Side-chain changes in an antibody Fv against a Sel1 repeat family protein

The target is a Sel1 repeat family protein from Alphaproteobacteria, possibly a single domain of it: MSVAAAEMVGSADDLFRLGINFSVGRTGRADLVEAHKWFNLAAQRGSRSAILHREEIASELSAGEIARALRAAREWIATH

The starting Fv, with its heavy chain (HC) and light chain (LC) each numbered sequentially: VH: EVQLVESGGGLVQPGGSLRLSCAASGFTFSRYFMTWVRQAPGKGLEWVSVIYDEEEIYYADSVKGRFTISRHNSKNTLFLQMNSLRAEDTAVYYCARLTDWLGIDVWGQGTTVTVSS VL: DIQMTQSPSSLSASVGDRVTITCRASQSITNFLNWYQQKPGKAPKLLIFATDTLQTGAPSRFSGSGSGTDFTLTISSLQPEDFATYYCQQNNNGLSFTFGQGTKLEIK

In silico complex, binder last:
Amino acid sequence: MSVAAAEMVGSADDLFRLGINFSVGRTGRADLVEAHKWFNLAAQRGSRSAILHREEIASELSAGEIARALRAAREWIATH
Amino acid sequence: EVQLVESGGGLVQPGGSLRLSCAASGFTFSRYFMTWVRQAPGKGLEWVSVIYDEEEIYYADSVKGRFTISRHNSKNTLFLQMNSLRAEDTAVYYCARLTDWLGIDVWGQGTTVTVSS
Amino acid sequence: DIQMTQSPSSLSASVGDRVTITCRASQSITNFLNWYQQKPGKAPKLLIFATDTLQTGAPSRFSGSGSGTDFTLTISSLQPEDFATYYCQQNNNGLSFTFGQGTKLEIK
Repeated sequence: MSVAAAEMVGSADDLFRLGINFSVGRTGRADLVEAHKWFNLAAQRGSRSAILHREEIASELSAGEIARALRAAREWIATH
Repeated sequence: EVQLVESGGGLVQPGGSLRLSCAASGFTFSRYFMTWVRQAPGKGLEWVSVIYDEEEIYYADSVKGRFTISRHNSKNTLFLQMNSLRAEDTAVYYCARLTDWLGIDVWGQGTTVTVSS
Repeated sequence: DIQMTQSPSSLSASVGDRVTITCRASQSITNFLNWYQQKPGKAPKLLIFATDTLQTGAPSRFSGSGSGTDFTLTISSLQPEDFATYYCQQNNNGLSFTFGQGTKLEIK
């Protein structure tokens, strides 16, 4: 699922699958900051699996990277 | 053992300044977000400021422009510089650690600031 | 500014009672709502984060629920050590943190 498609649909499952895709690099190179963002948004919409995955990838990120992911999630919420 | 120990509280006149310090131990300080929370005598909890990194800092409106949060990661120390102090800033000030779910999972024992004539 | 209003402000209850405390936000918030317990003369202690996730070490009699503007902390069977003041707290995705005014739970 693409970022554009997730933004249009926005279900917890759609956002979770986007997090998975970024965590494993399905759209190119893995991007754990993007994965954290999408797991965060999925969790906010009720995905329990996103809570666990977000916590797992957070252990591989710096405080600065987590701060950037939180900001990106806030910005996404503000425009959607 | 995870610990946060505040210092620097005291009695100060209105308009004065005070600098609080918080010594962290028992965890990798640079990996955690840090915050200050205060509690006036007999009152509830009030958030003061959070620092995510040097470029991402937020303040409560009540202290914006007067207080400055900072950290020194290599010395495991969090700071709060308080300027232009007012009577309503009188409180116990807690140094605190945030989880990535933005819950406060570790609190210091607090340091008391009293602003009076 | 997001305001958090707790209900009730104070409550008397007996050991063994089921207790419910509510927290209402002035606007819809995310599920990043937290609950804290504070005993006199001590720093607060995190009980629940992310609305319904029990903090490690917190007793299983505490549970949380809610979404949008309305959130609830429940104590299923009140114990003597549960007499304290309880605070909810929202974090606005890291931009600002607002506590409710607190609910004082007293022995009846």

All structures and changes in binding described here are predictions rather than measurements.

Round 1. Changing LC aspartate 52 to tryptophan and LC threonine 53 to isoleucine is predicted to enhance affinity. Asp52 forms a salt bridge with target Arg48, which Thr53 only grazes. Trp52 instead lies against target Arg48 and Ile51, and Ile53 also meets Ile51. Covering this nonpolar patch plausibly outweighs the lost charge pair, although neither change is tested alone. The variant becomes the template, the design on which the next changes are made.

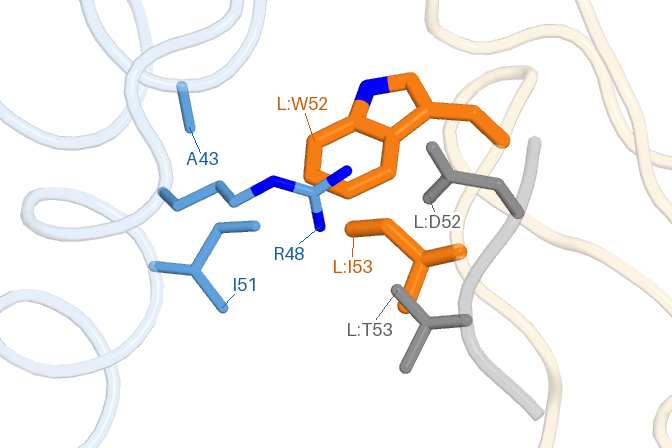
LC aspartate 52 to tryptophan and threonine 53 to isoleucine beside target Ala43, Arg48 and Ile51, with old side chains gray, new ones orange and target residues blue. Only one of the repeated predictions is pictured each time, with dashes for its possible hydrogen bonds; the text counts only contacts that most of the models share.

Round 2. With LC threonine 30 to asparagine, computed binding comes out about equal to the template's. Both small polar side chains rest against target Ile77, so the exchange appears to offer nothing new. Thr30 stays.

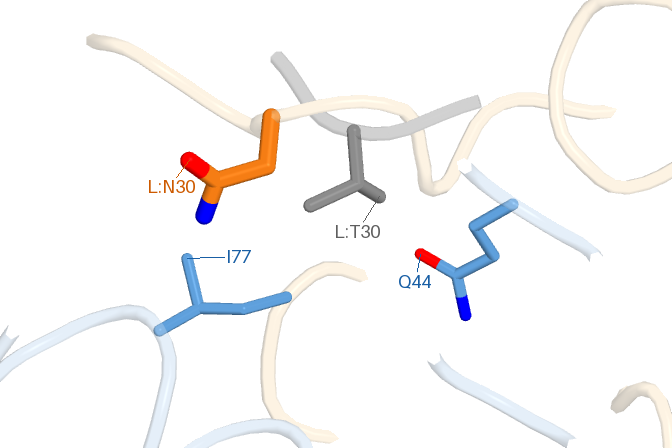
LC threonine 30 to asparagine, with target Gln44 and Ile77.

Round 3. When LC leucine 95 to valine is modeled, the complex is essentially unaffected. Leucine lies against target Arg74, which the shorter valine scarcely reaches, and LC Asn93 also loses its packing there. These contacts seem to contribute little, and the template is unchanged.

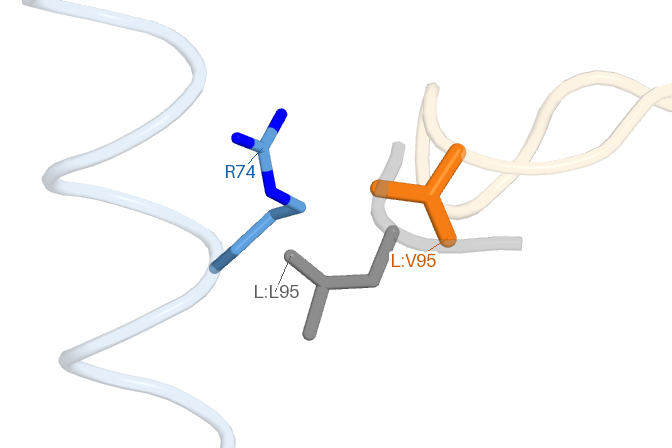
LC leucine 95 to valine, with target Arg74.

Round 4. Next to the template, the variant with LC asparagine 31 to aspartate is predicted to bind far better. Asn31 hydrogen-bonds to the backbone of target Gln44. Asp31 bonds to that residue's side chain, and LC Asn93 regains a hydrogen bond to it that was lost in round 1. A carboxylate is a good acceptor for the glutamine amide, which may explain the gain. Asp31 enters the template.

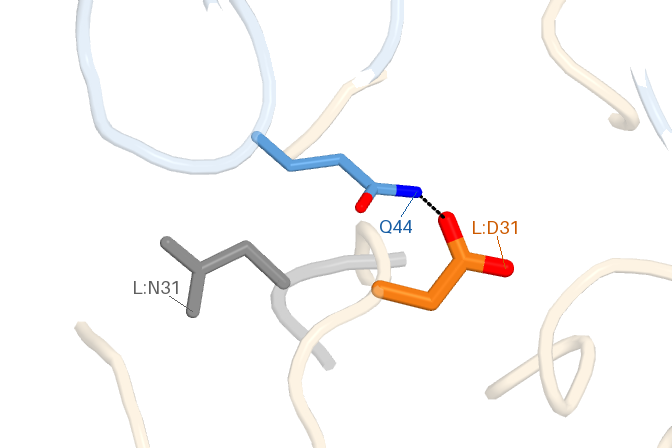
LC asparagine 31 to aspartate, with target Gln44.

Round 5. HC tryptophan 101 to alanine is strongly unfavorable in the prediction. The tryptophan, in CDR-H3, contacts target Ala43, Ile51, Arg54 and Glu55 and hydrogen-bonds to Glu55. With only a methyl group in its place, no reliable binding mode emerges, suggesting that the large ring anchors the interface. Trp101 is retained.

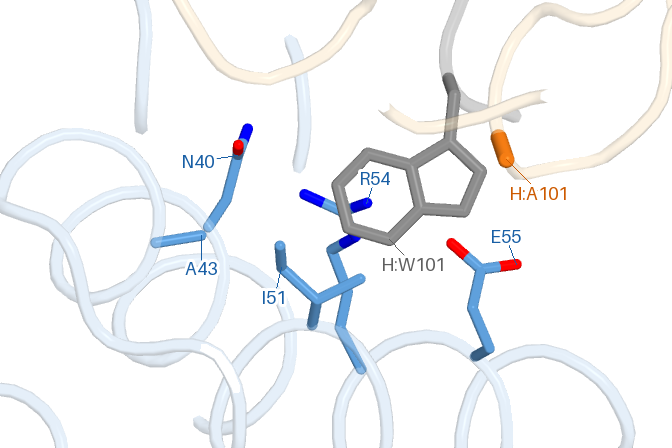
HC tryptophan 101 to alanine, with target Ala43, Ile51, Arg54 and Glu55.

Round 6. Substituting HC aspartate 53 to arginine and LC tryptophan 52 to aspartate sharply reduces predicted affinity. HC Asp53 lightly contacts target Gly64, while LC Trp52 covers target Arg48 and Ile51. The variant cannot be placed with confidence. Uncovering that patch and bringing a positive charge near an arginine-rich helix could both contribute, and the pair is discarded.

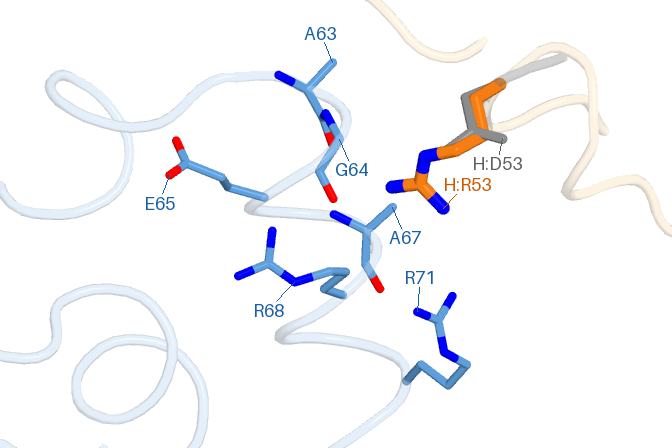
HC aspartate 53 to arginine, overlaid on the template's pose, with target Gly64, Arg68 and Arg71.

Round 7. With HC phenylalanine 33 to valine and LC phenylalanine 32 to histidine, modeled binding is far weaker. HC Phe33 spans target Ala63, Ile66, Ala67 and Leu70, whereas valine reaches only Ala63. LC Phe32 lies against target Ala43 and Gln44, whereas histidine just brushes Asn40. The salt bridge from HC Glu56 to target Arg74 also goes. Lost nonpolar contact is the likely cost, and both phenylalanines stay.

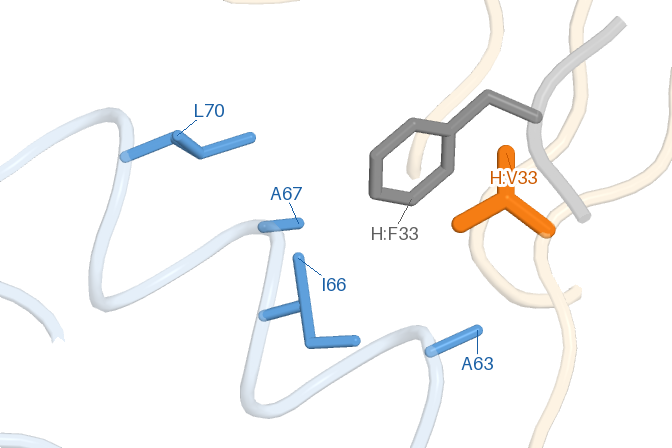
HC phenylalanine 33 to valine, with target Ala63, Ile66, Ala67 and Leu70.

Round 8. When HC glycine 103 to isoleucine is modeled with LC tryptophan 52 to aspartate, the complex is greatly destabilized. Gly103 has no steady target contact, but a branched side chain there might distort CDR-H3. Removing LC Trp52 again gives up its contacts with target Arg48 and Ile51. No dependable pose is obtained, the two effects cannot be separated, and the template stands.

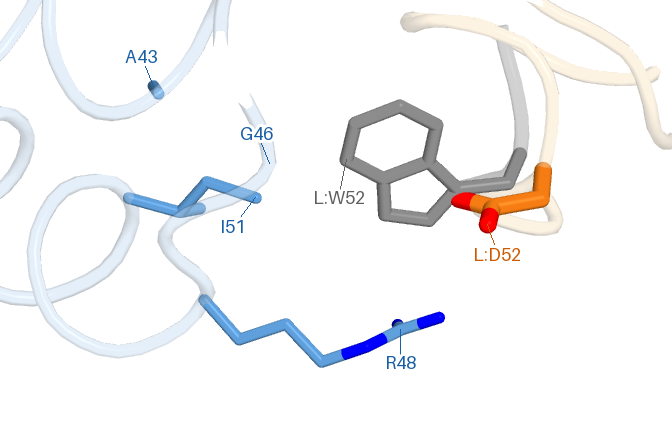
LC tryptophan 52 to aspartate, overlaid on the template's pose, with target Arg48 and Ile51.

Round 9. The variant with HC aspartate 100 to valine and LC aspartate 31 to leucine is expected to bind far worse than the template. HC Asp100 makes a backbone hydrogen bond to target Arg54 and touches Ile66, while LC Asp31 bonds to target Gln44. Both carboxylates give way to hydrocarbon, and the variant's placement becomes uncertain. Either change could be responsible, and neither is kept.

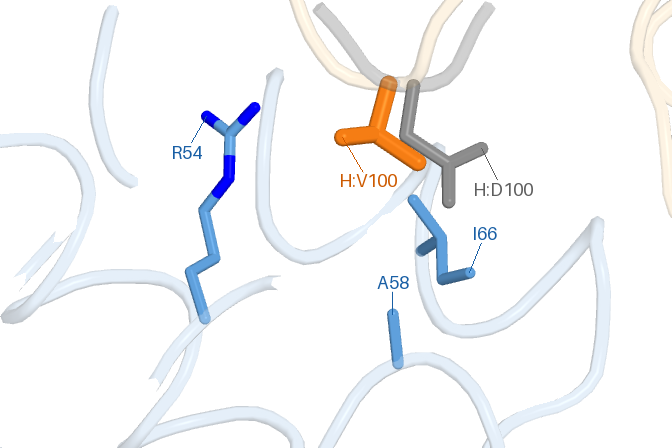
HC aspartate 100 to valine, with target Arg54, Ala58 and Ile66.

Round 10. HC aspartate 53 to proline with HC glutamate 56 to tryptophan is computed to be highly unfavorable. Pro53 sits closer against target Ala63 and Gly64 than aspartate does. Trp56 lies along target Ala67, Arg68 and Arg71, but forfeits the glutamate's salt bridges to Arg71 and Arg74. This basic surface probably prefers acidic partners to bulk, though proline may also strain CDR-H2. The template is unchanged.

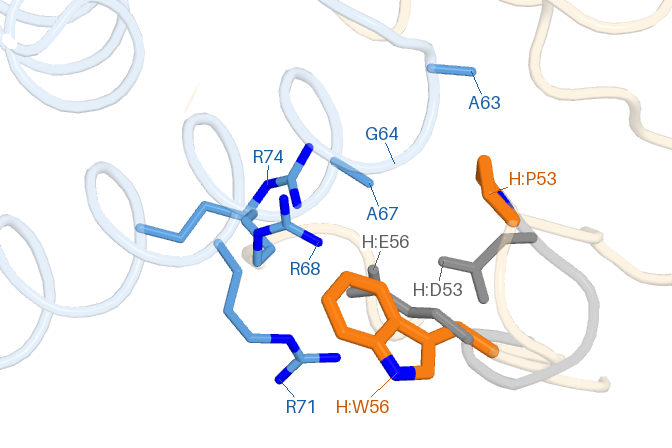
HC aspartate 53 to proline and glutamate 56 to tryptophan, with target Ala63, Gly64, Arg71 and Arg74.

Round 11. The LC threonine 30 to arginine substitution greatly reduces predicted affinity. Thr30 only skims target Gln44 and Ile77, yet the variant has no well-defined pose, so lost contacts hardly explain the result. Since asparagine was tolerated, arginine's length or its charge near target Arg45 may be the difficulty. Thr30 stays.

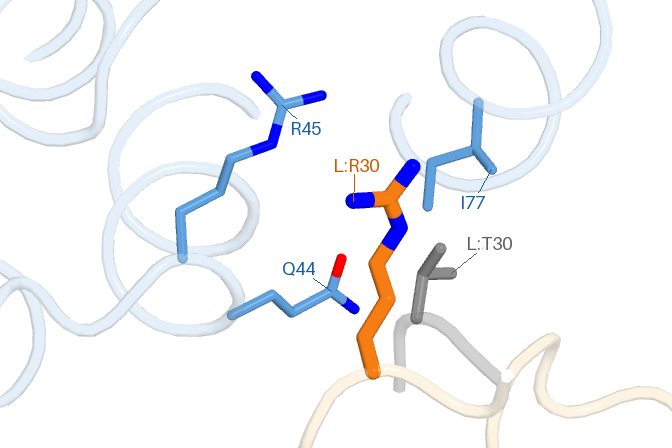
LC threonine 30 to arginine, overlaid on the template's pose, with target Gln44, Arg45 and Ile77.

Round 12. With HC tyrosine 52 to glutamine and LC aspartate 31 to methionine, predicted binding comes out far stronger. HC Gln52 settles against target Ala67, which tyrosine only grazes. LC Met31 exchanges the hydrogen bond to target Gln44 for contact with Ala43, Gln44 and Ile51, a surface that should suit its flexible nonpolar chain. HC Asp100 gains contact with target Glu55 and Ala58, while HC Tyr58 loses its bond to target Arg74. The credit belongs to the pair, and both changes join the template.

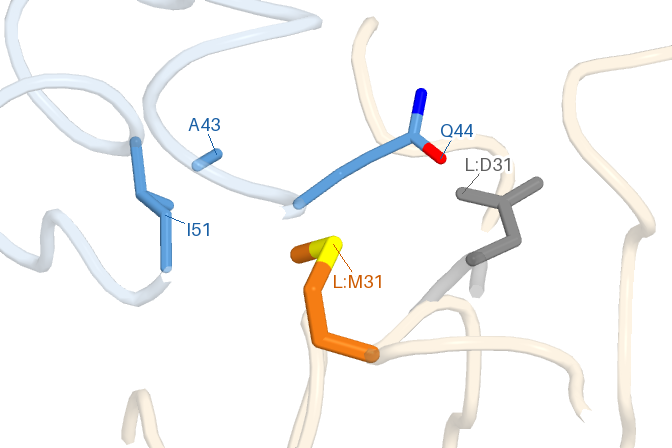
LC aspartate 31 to methionine, with target Ala43, Gln44 and Ile51 and the old binder overlaid on the new pose.

Round 13. When LC phenylalanine 32 to aspartate and LC leucine 95 to isoleucine are modeled, the complex is destabilized. Asp32 hydrogen-bonds to target Gln44 in place of the ring's packing, while Ile95 preserves the contact with target Arg74. Because position 95 tolerated valine, the missing ring is the likelier cause, though this is not isolated. Neither change is adopted.

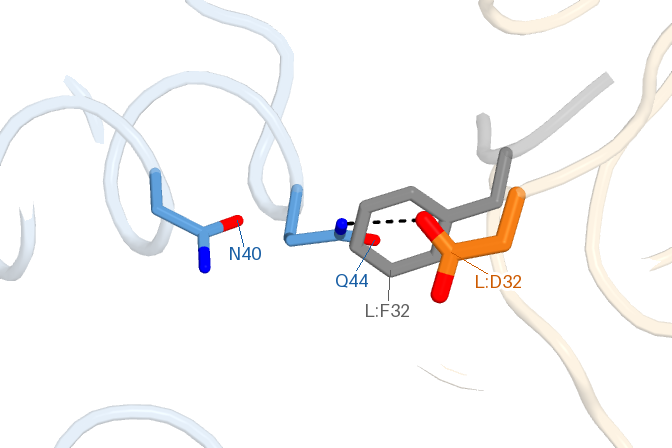
LC phenylalanine 32 to aspartate, with target Asn40 and Gln44.

Round 14. Next to the template, the variant with HC glutamate 56 to isoleucine and HC aspartate 100 to glutamine is predicted to bind much worse. Ile56 loses the salt bridge to target Arg71 and most of the contact with Ala67. Gln100 keeps the backbone bond to target Arg54, but loses aspartate's salt bridge to it and the hydrogen bond to His36. The two charge pairs appear to matter jointly, and both acids remain.

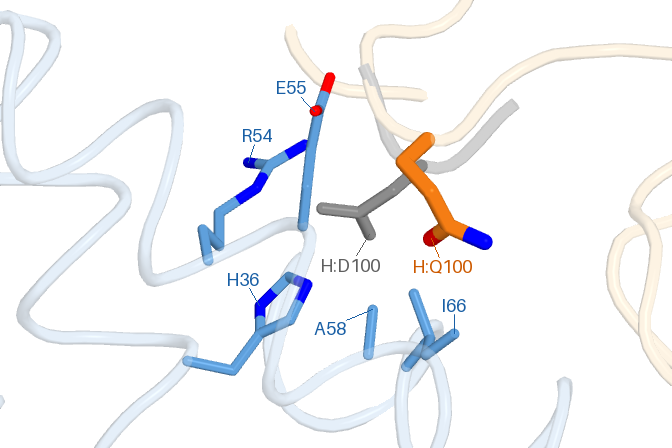
HC aspartate 100 to glutamine, with target His36, Arg54, Glu55 and Ala58.

Round 15. HC tryptophan 101 to valine has a large unfavorable effect on computed binding. Valine touches only target Glu55, giving up Ala43, Ile51, Arg54 and a hydrogen bond to the Ile51 backbone. Neighboring HC Asp100 also loses its bonds to target His36 and Arg54. A small hydrophobic residue seems unable to fill the site or support the loop, so Trp101 stays.

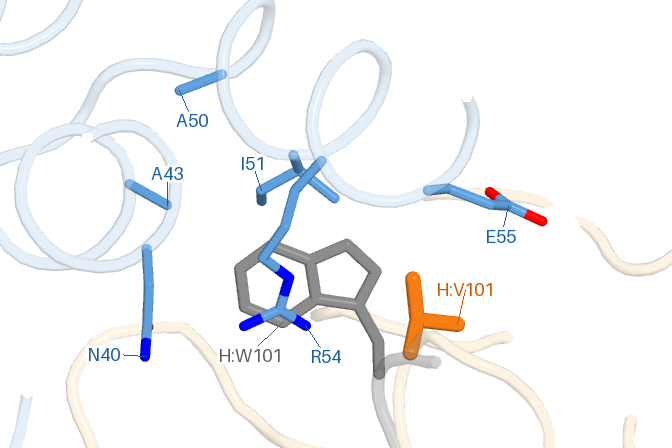
HC tryptophan 101 to valine, with target Ala43, Ile51, Arg54 and Glu55.

Round 16. The LC phenylalanine 49 to tyrosine substitution is about neutral for predicted affinity. This framework ring lies against target Glu55 in both forms, and the added hydroxyl hydrogen-bonds to it. The cost of shedding water, or HC Asp100's lost contact with the same glutamate, may cancel the benefit. Phe49 is retained.

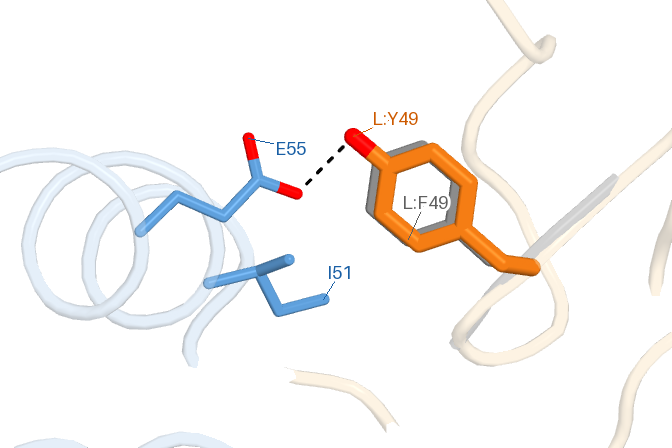
LC phenylalanine 49 to tyrosine, with target Ile51 and Glu55.

Round 17. With HC arginine 31 to glycine and HC phenylalanine 33 to tyrosine, modeled binding is weaker. The pose shifts, and Gly31 lacks arginine's contact with target Ser59. Tyr33 hydrogen-bonds to target Arg74 but keeps only Ala67 of phenylalanine's four partners. HC Asp53 and Glu55 replace HC Glu56 in pairing with target Arg71. The new polar bonds apparently fail to repay the lost packing, and the template stands.

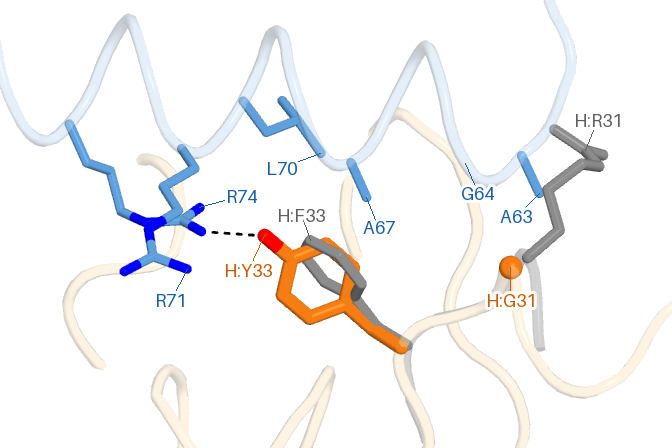
HC arginine 31 to glycine and phenylalanine 33 to tyrosine, with target Ala63, Ala67, Leu70 and Arg74 and the old binder overlaid on the new pose.

Round 18. When HC serine 30 to methionine and HC tryptophan 101 to glutamate are modeled, the complex is severely destabilized. Position 30 remains at the fringe of target Ala63. Glu101 forms a salt bridge with target Arg54, but HC Asp100 loses its own, and the ring's contacts with target Ala43 and Ile51 disappear. Given the alanine and valine results, losing tryptophan probably dominates. Neither change is kept.

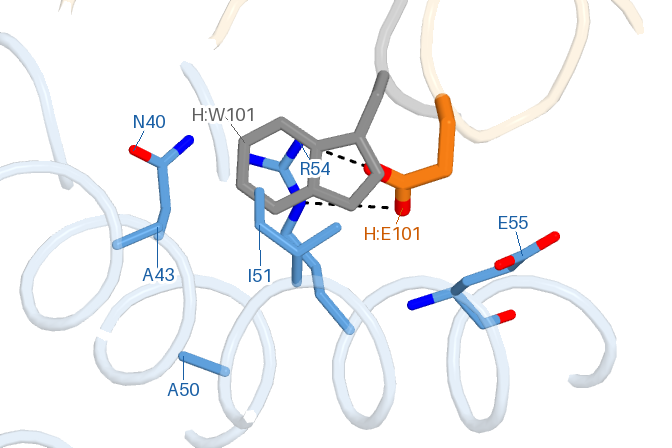
HC tryptophan 101 to glutamate, with target Ala43, Ile51, Arg54 and Glu55.

The best design overall is the template from round 12, which carries HC Gln52 and LC Met31, Trp52 and Ile53. It has a confidently modeled interface and is predicted to bind far better than the starting Fv.

Its sequence is: VH: EVQLVESGGGLVQPGGSLRLSCAASGFTFSRYFMTWVRQAPGKGLEWVSVIQDEEEIYYADSVKGRFTISRHNSKNTLFLQMNSLRAEDTAVYYCARLTDWLGIDVWGQGTTVTVSS VL: DIQMTQSPSSLSASVGDRVTITCRASQSITMFLNWYQQKPGKAPKLLIFATWILQTGAPSRFSGSGSGTDFTLTISSLQPEDFATYYCQQNNNGLSFTFGQGTKLEIK

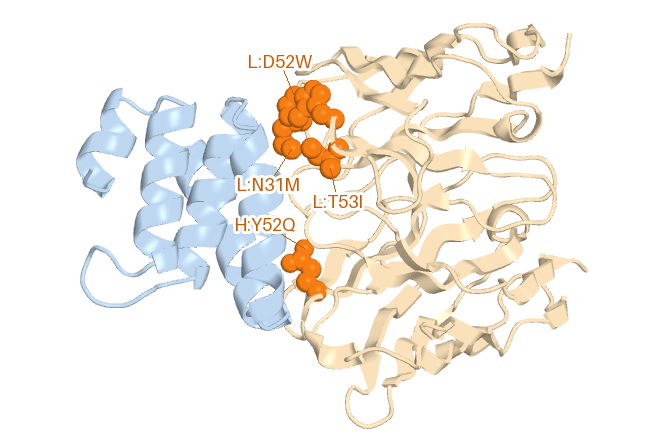
The final complex, with the target pale blue, the binder pale orange and side chains that differ from the start as orange spheres.

The predictions favor broad nonpolar coverage of two helical patches on the target. Around target Ala43 and Ile51, HC Trp101 is the apparent anchor, joined by LC Met31, Trp52 and Ile53, with LC Phe32 against neighboring Gln44. LC position 31 also does well with aspartate bonding to that glutamine. The second patch, target Ala63, Ile66, Ala67 and Leu70, suits phenylalanine at HC 33, with HC Gln52 alongside. Acids are favored at HC 100, facing target His36 and Arg54, and at HC 56, facing target Arg71, although the evidence comes from paired changes.

The same predictions argue against replacing HC Trp101, removing those acids, placing arginine at LC 30, or trading aromatic packing for a single polar bond. Conservative changes at LC 30, 49 and 95 are tolerated but bring no predicted gain.